A nanobody against a Bacillota carrier domain-containing protein

How can a binder cover a greasy patch while accommodating the acidic side chains around it? That is the problem at this site on a carrier domain-containing protein from Bacillota, where hydrophobic residues on helices lie beside loops rich in aspartate and glutamate.

Target sequence, possibly one domain of the protein: MQQSPVTVEQIITMISEVKQDPSCLTRLDRDSDIIHDAGLDSIQLIHFILRVEDDFNVEIDFEEFDMEHLGSIQAFCNFVSLEANQGQAVEEQVKTV

Starting nanobody: EVQLVESGGGVVQPGGSLRLSCAASGFDFKYYLMAWYRQAAGIERELIASIDLFGNINYVDSVKGRFTISRDNSENTMYLQMNSLRAEDTGLYYCARQKFFFPRPDYWGQGTLVTVSS

Predicted structure:
Amino acid sequence: MQQSPVTVEQIITMISEVKQDPSCLTRLDRDSDIIHDAGLDSIQLIHFILRVEDDFNVEIDFEEFDMEHLGSIQAFCNFVSLEANQGQAVEEQVKTV
Amino acid sequence: EVQLVESGGGVVQPGGSLRLSCAASGFDFKYYLMAWYRQAAGIERELIASIDLFGNINYVDSVKGRFTISRDNSENTMYLQMNSLRAEDTGLYYCARQKFFFPRPDYWGQGTLVTVSS
């Protein structure tokens, strides 16, 4: 089964669009902090999270969501990829006998 | 283990000043909203000041212009500078940690006592 994980490039592109700042494409990398290095304000963070939910068809549980997941772009990619697999790619075993 | 340790409380005359500190450990401090709550005798704890991970600050009206909240993420410490203290400021002052998207604190300190004697 082929998995389609969320990539660092997808997240950086999304950040650059939410901030309307194309310099994000060159200055951010997998180790960048989405809050403190990318410099999202509180409104931009909300828009970013909503965009992530829509683009990757995931539902983030804010009681479970730890802001430390935003501590690196790679860590956030891993978190979103796990959420997408739990919500979308569940194969049920059906016994026909 | 999450720990929040308040210090700087004491006895002061009306019009005096105190500076409270909250030393945090066991979590990544810079990702959390931090707050000061106050509990006077016979009253539930009330939020008096907060500072979030973006630097947005809120105060209850009764302390605006007299109290200043701040944080130092490199020292994992939050502060409350209290000036022009009044008798009604007497109480137990709690440090609290809160997730940004959740409406109430998840961890509390033990509190530091502030007494403003008239």

Nothing here is measured; structures and outcomes alike come from computational prediction. Numbering is sequential along each chain rather than by an antibody scheme. Each round mutates the template, meaning the best nanobody so far, and is compared with it. Residues belong to the nanobody unless marked as the target's.

Round 1. Can a variant with p.Lys30His and p.Tyr31Asn in CDR1 out-bind the template? Prediction: No, it ties. Tyr31 hydrogen-bonds to target Asp33 and lies against target His36, Glu68 and Gly71. Asn31 gives these up and touches target Met67, while both new residues hydrogen-bond to target His36, which Lys30 only touches. Gains may offset losses, and the template stays.

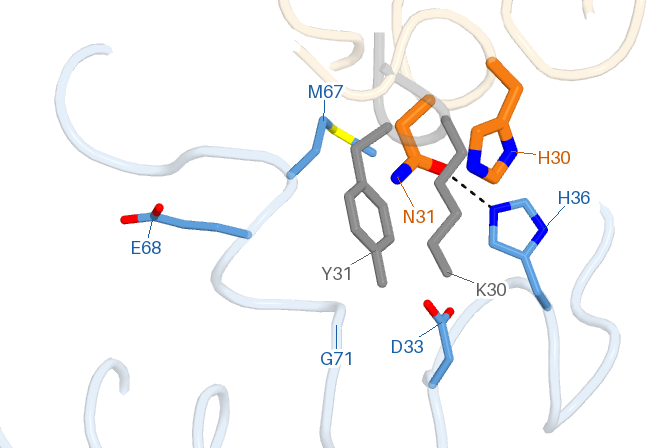
Mutations p.Lys30His and p.Tyr31Asn, with old side chains gray, new ones orange, and target Asp33, His36, Met67, Glu68 and Gly71 blue. The close-ups each come from a single predicted structure, whose polar contacts are dashed; some don't hold up in repeat predictions, and the text doesn't count them.

Round 2. If we introduce p.Phe29Ile in CDR1, does binding go down? Prediction: No, it goes up. Neither side chain keeps in contact with the target, but Lys30 and Leu53 gain backbone hydrogen bonds with target His36, while Phe101 leaves target Phe65. The smaller, branched residue may help indirectly by letting the loop settle differently. Ile29 joins the template.

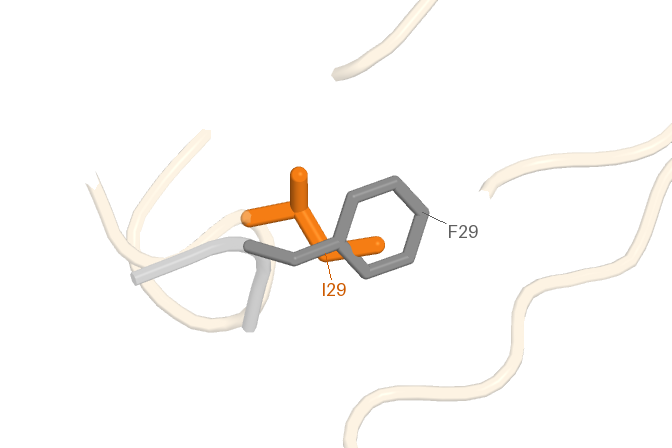
Mutation p.Phe29Ile, with no target residue near enough to draw.

Round 3. Does p.Tyr31Asn alone reduce affinity for the target? Prediction: Yes, it reduces it sharply. A hydrogen bond to target His36 replaces the bond to target Asp33 and all the ring's packing. A short amide probably cannot cover the same surface. Tyr31 stays, and the earlier tie may reflect the different residues at positions 29 and 30.

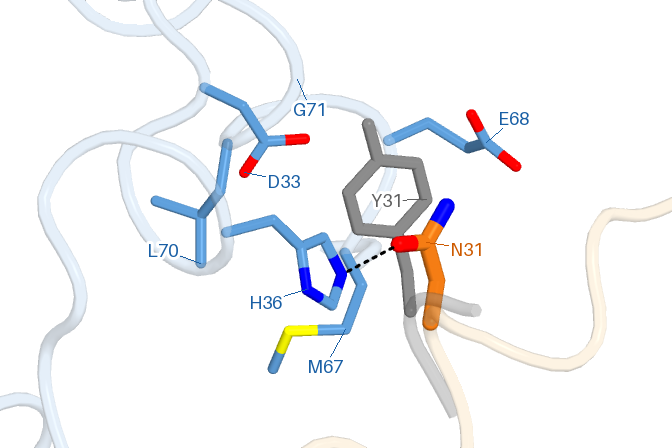
Mutation p.Tyr31Asn beside target Asp33, His36, Met67, Glu68 and Gly71.

Round 4. Would dropping the CDR3 mutation p.Phe102Arg from the panel mean missing a better binder? Prediction: No, it binds about the same. Phe102 rests against target Phe62 and Glu63. Arginine keeps only the glutamate contact and forms no salt bridge, so its positive charge apparently adds little. The template is unchanged.

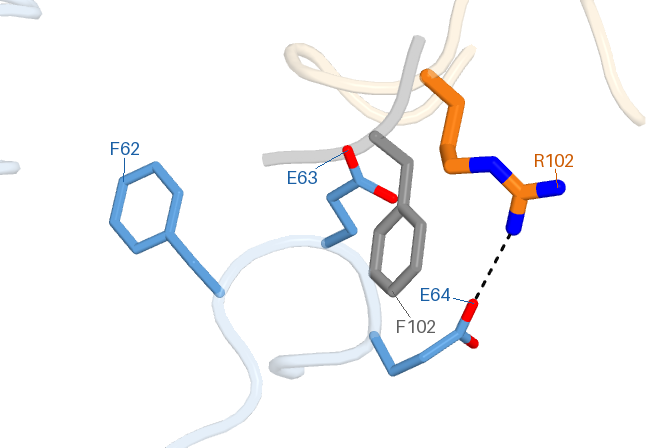
Mutation p.Phe102Arg near target Phe62, Glu63 and Glu64.

Round 5. Can p.Tyr32Asn in CDR1 together with p.Phe101Trp in CDR3 beat the template? Prediction: No, the pair falls short. Asn32 loses tyrosine's contact with target Met67. Trp101 retains target Leu45, Phe62 and Met67 and adds target Ile46, but Phe100 separates from target Leu45 and Leu53 from target Ile35. Either mutation could be responsible, and neither is kept.

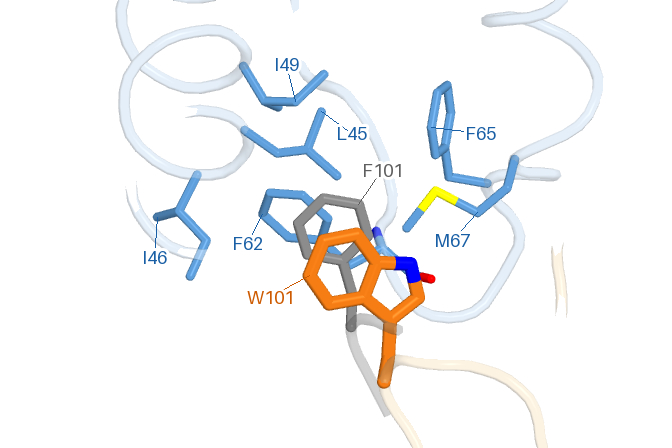
Mutation p.Phe101Trp among target Leu45, Ile46, Ile49, Phe62, Phe65 and Met67.

Round 6. If we put p.Phe54Leu into CDR2, does binding go down? Prediction: Yes, it drops. Phe54 spans target Ile35, Leu40, Asp41, Ser42 and Leu45, whereas leucine reaches only the polar aspartate and serine. Being hydrophobic seems insufficient here without the ring's reach toward the nonpolar residues. Phe54 stays.

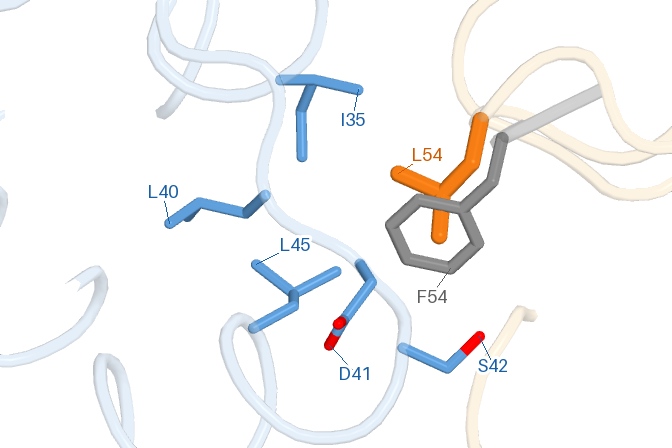
Mutation p.Phe54Leu with target Ile35, Leu40, Asp41, Ser42 and Leu45.

Round 7. Do p.Asp28Glu in CDR1 and p.Lys99Pro in CDR3 reduce affinity? Prediction: No, they raise it. Like aspartate, Glu28 makes a backbone hydrogen bond with target Glu68 and sits near its negative charge. Pro99 surrenders lysine's hydrogen bonds to the backbone of target Glu63 and Phe65 and merely grazes target Met67. However, Phe100 now meets target Met67, and Phe101 reaches target Ile49 and Phe65. This hydrophobic packing may explain the gain, though this round cannot separate the mutations. Both enter the template.

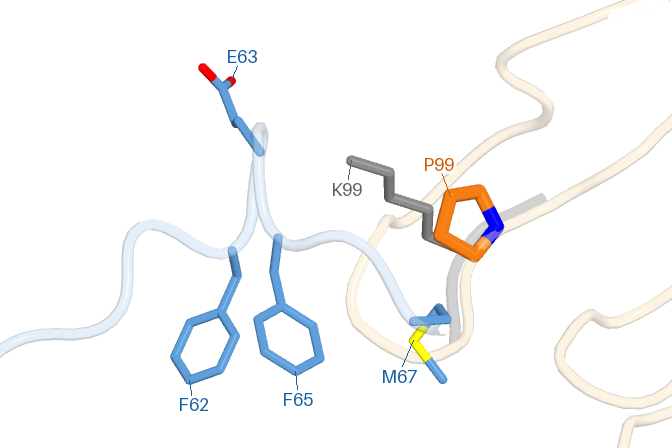
Mutation p.Lys99Pro near target Phe62, Glu63, Phe65 and Met67.

Round 8. Would leaving out the reversal p.Pro99Lys mean missing a better binder? Prediction: No, binding declines with it. Lysine recovers a hydrogen bond to the backbone of target Glu63, but Phe100 loses target Met67. With Glu28 held constant, proline is the better residue in this template, perhaps because its rigidity positions the neighboring rings. Pro99 remains.

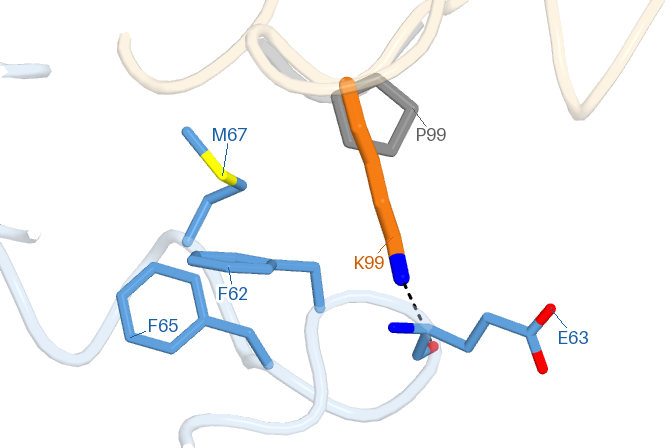
Mutation p.Pro99Lys beside target Phe62, Glu63, Phe65 and Met67.

Round 9. Can p.Tyr31Asn improve on the template that now carries Glu28 and Pro99? Prediction: No, it falls short. Asn31 hydrogen-bonds to target His36 and Glu68, yet lacks tyrosine's packing and its bond to target Asp33. The new polar contacts seem an inadequate substitute, and Tyr31 is retained.

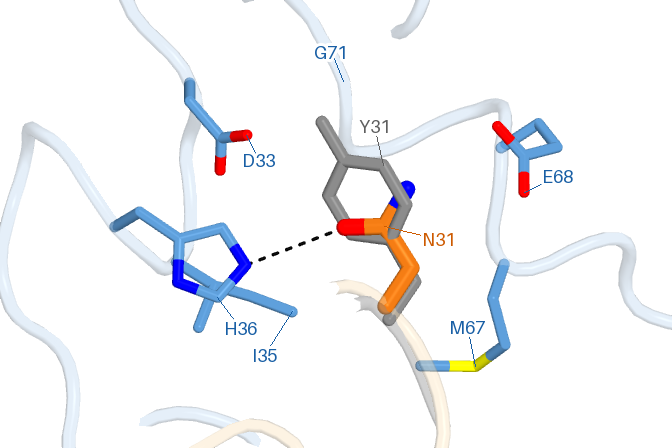
Mutation p.Tyr31Asn with target Asp33, Ile35, His36, Met67, Glu68 and Gly71.

Round 10. If we introduce p.Phe102Leu and p.Arg104Pro in CDR3, does binding go down? Prediction: Yes, it drops steeply. Leu102 keeps the contact with target Glu63 and adds target Phe62, while neither residue at 104 has a lasting target contact. Tyr31 loses its packing against target Asp33, but these small shifts hardly explain so large a decline. The pair is discarded.

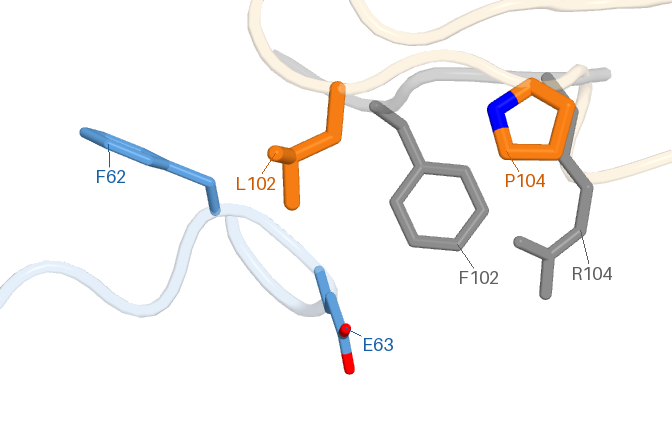
Mutations p.Phe102Leu and p.Arg104Pro near target Phe62 and Glu63.

Round 11. Does p.Phe102Leu by itself reduce affinity? Prediction: No, it raises it. Leucine rests against target Glu63 as phenylalanine does, and Arg104 now forms a salt bridge with that glutamate, possibly because the smaller neighbor leaves it room. This points to Pro104 as the liability in round 10: it cannot form the bridge and may distort the loop. Leu102 joins the template.

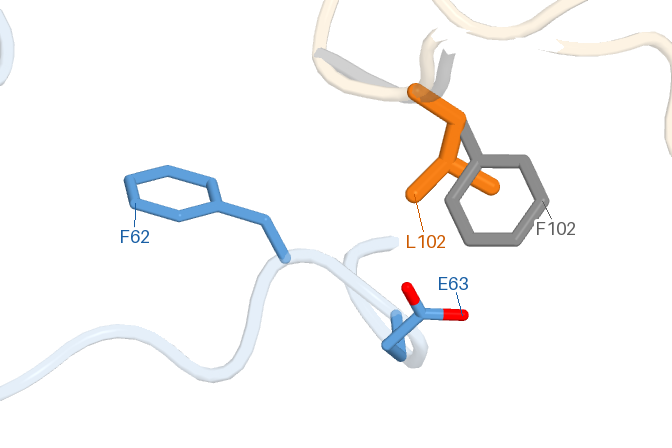
Mutation p.Phe102Leu beside target Phe62 and Glu63.

Round 12. With Leu102 in place, would skipping p.Pro99Lys mean missing a better binder? Prediction: No, it binds about the same. Where proline only brushes target Met67, lysine lies against it and hydrogen-bonds to the backbone of target Phe62, Glu63 and Phe65. These contacts, richer than in round 8, may balance the loss of the Arg104 salt bridge and of Phe100's contact with target Met67. The template keeps Pro99.

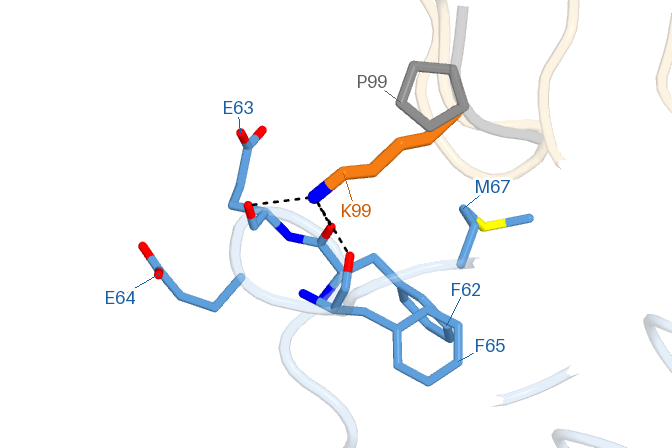
Mutation p.Pro99Lys with target Phe62, Glu63, Glu64, Phe65 and Met67.

Round 13. Can a variant with only p.Phe101Trp out-bind the template? Prediction: No, it falls short. The larger ring retains target Leu45, Ile49, Phe62 and Phe65 but trades target Met67 for target Ile46, and the Arg104 salt bridge disappears. Its bulk may displace the rest of CDR3, which would also fit round 5. Phe101 stays.

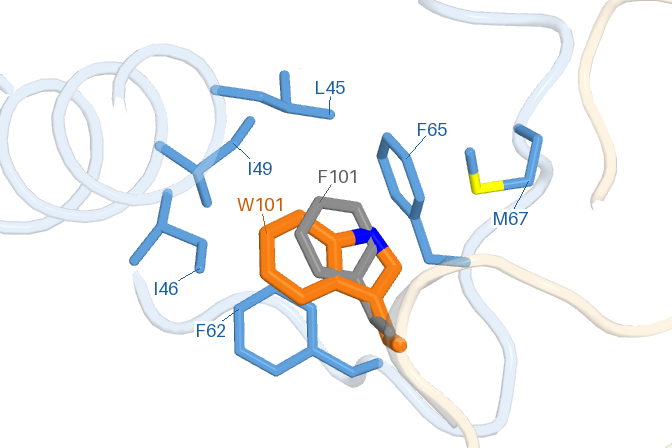
Mutation p.Phe101Trp among target Leu45, Ile46, Ile49, Phe62, Phe65 and Met67.

Round 14. If we introduce p.Tyr32Arg in CDR1, does binding go down? Prediction: Yes, by a large margin. Arginine preserves tyrosine's contact with target Met67 and adds a salt bridge to target Glu68. Meanwhile Leu53 loses target Ile35, and Phe101 loses target Leu45 and Ile49. The charge pair seems to come at the expense of more valuable hydrophobic packing. Tyr32 remains.

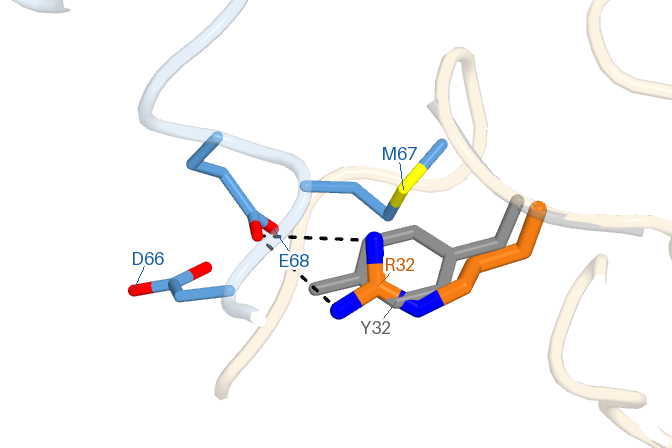
Mutation p.Tyr32Arg near target Asp66, Met67 and Glu68.

Round 15. Do p.Glu28Asp and p.Tyr31Thr in CDR1 reduce affinity? Prediction: Yes, they reduce it. Asp28 keeps the backbone hydrogen bond with target Glu68 but no longer nestles against it. Thr31 touches only target Met67, abandoning target Asp33, His36, Glu68 and Gly71. Losing the ring is a plausible cause given rounds 3 and 9, although the mutations are not separated here. Neither is kept.

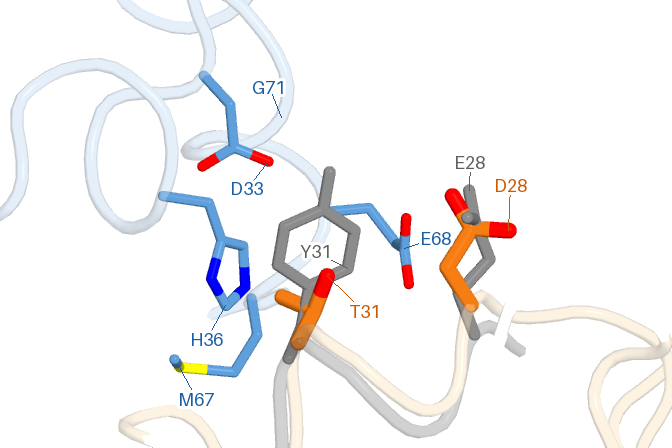
Mutations p.Glu28Asp and p.Tyr31Thr with target Asp33, His36, Met67, Glu68 and Gly71.

Round 16. Would dropping p.Glu28Ser from the panel mean missing a better binder? Prediction: No, it binds about the same. Serine preserves the backbone hydrogen bond with target Glu68 while removing both the nearby like charge and glutamate's packing. Those effects may cancel, or both may be small. Glu28 stays.

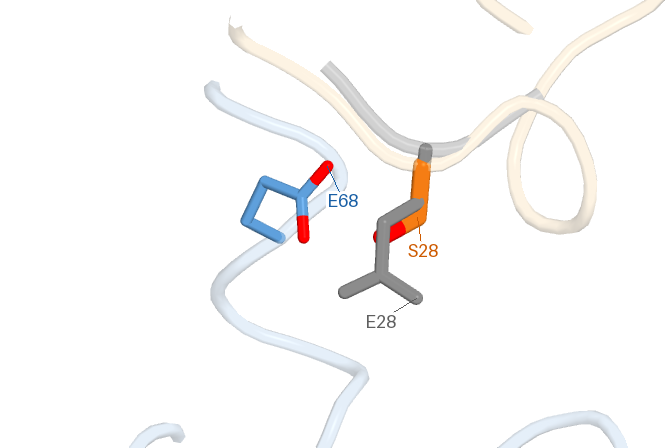
Mutation p.Glu28Ser beside target Glu68.

The best design overall is the template from round 11, carrying p.Asp28Glu, p.Phe29Ile, p.Lys99Pro and p.Phe102Leu. It is predicted to bind far better than the starting nanobody, and its interface is modelled with confidence.

Final sequence: EVQLVESGGGVVQPGGSLRLSCAASGFEIKYYLMAWYRQAAGIERELIASIDLFGNINYVDSVKGRFTISRDNSENTMYLQMNSLRAEDTGLYYCARQPFFLPRPDYWGQGTLVTVSS

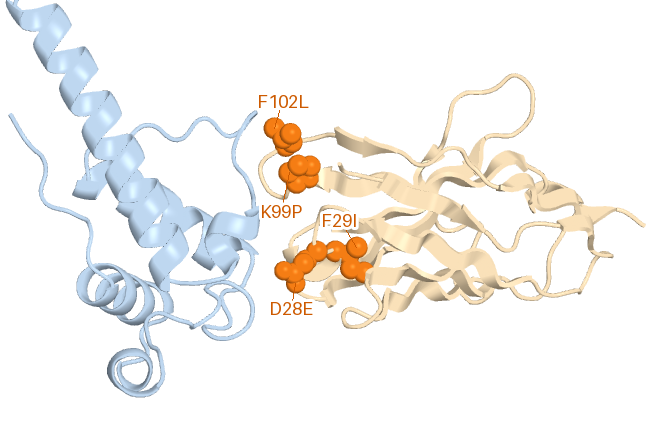
The whole final complex, with the target pale blue, the nanobody pale orange, and side chains that differ from the start as orange spheres.

What does this target want from a binder? The predictions favor aromatic side chains of suitable size. Phe54 covers the patch around target Ile35, Leu40 and Leu45, while Phe101 fits among target Leu45, Ile49, Phe62, Phe65 and Met67, alongside Phe100, which is never varied. In CDR1, Tyr31 combines broad packing with a hydrogen bond to target Asp33, and Tyr32 rests on target Met67.

Around these rings, the predictions favor residues that seem to shape the loops: branched Ile29, rigid Pro99 (though lysine ties once Leu102 is present), and aliphatic Leu102 with Arg104 available to pair with target Glu63. Position 28 accepts serine as readily as glutamate. They argue against shrinking Tyr31 or Phe54, enlarging Phe101, or placing arginine at 32 or proline at 104. At this site, a new hydrogen bond or salt bridge is not expected to improve binding when it costs the rings their packing.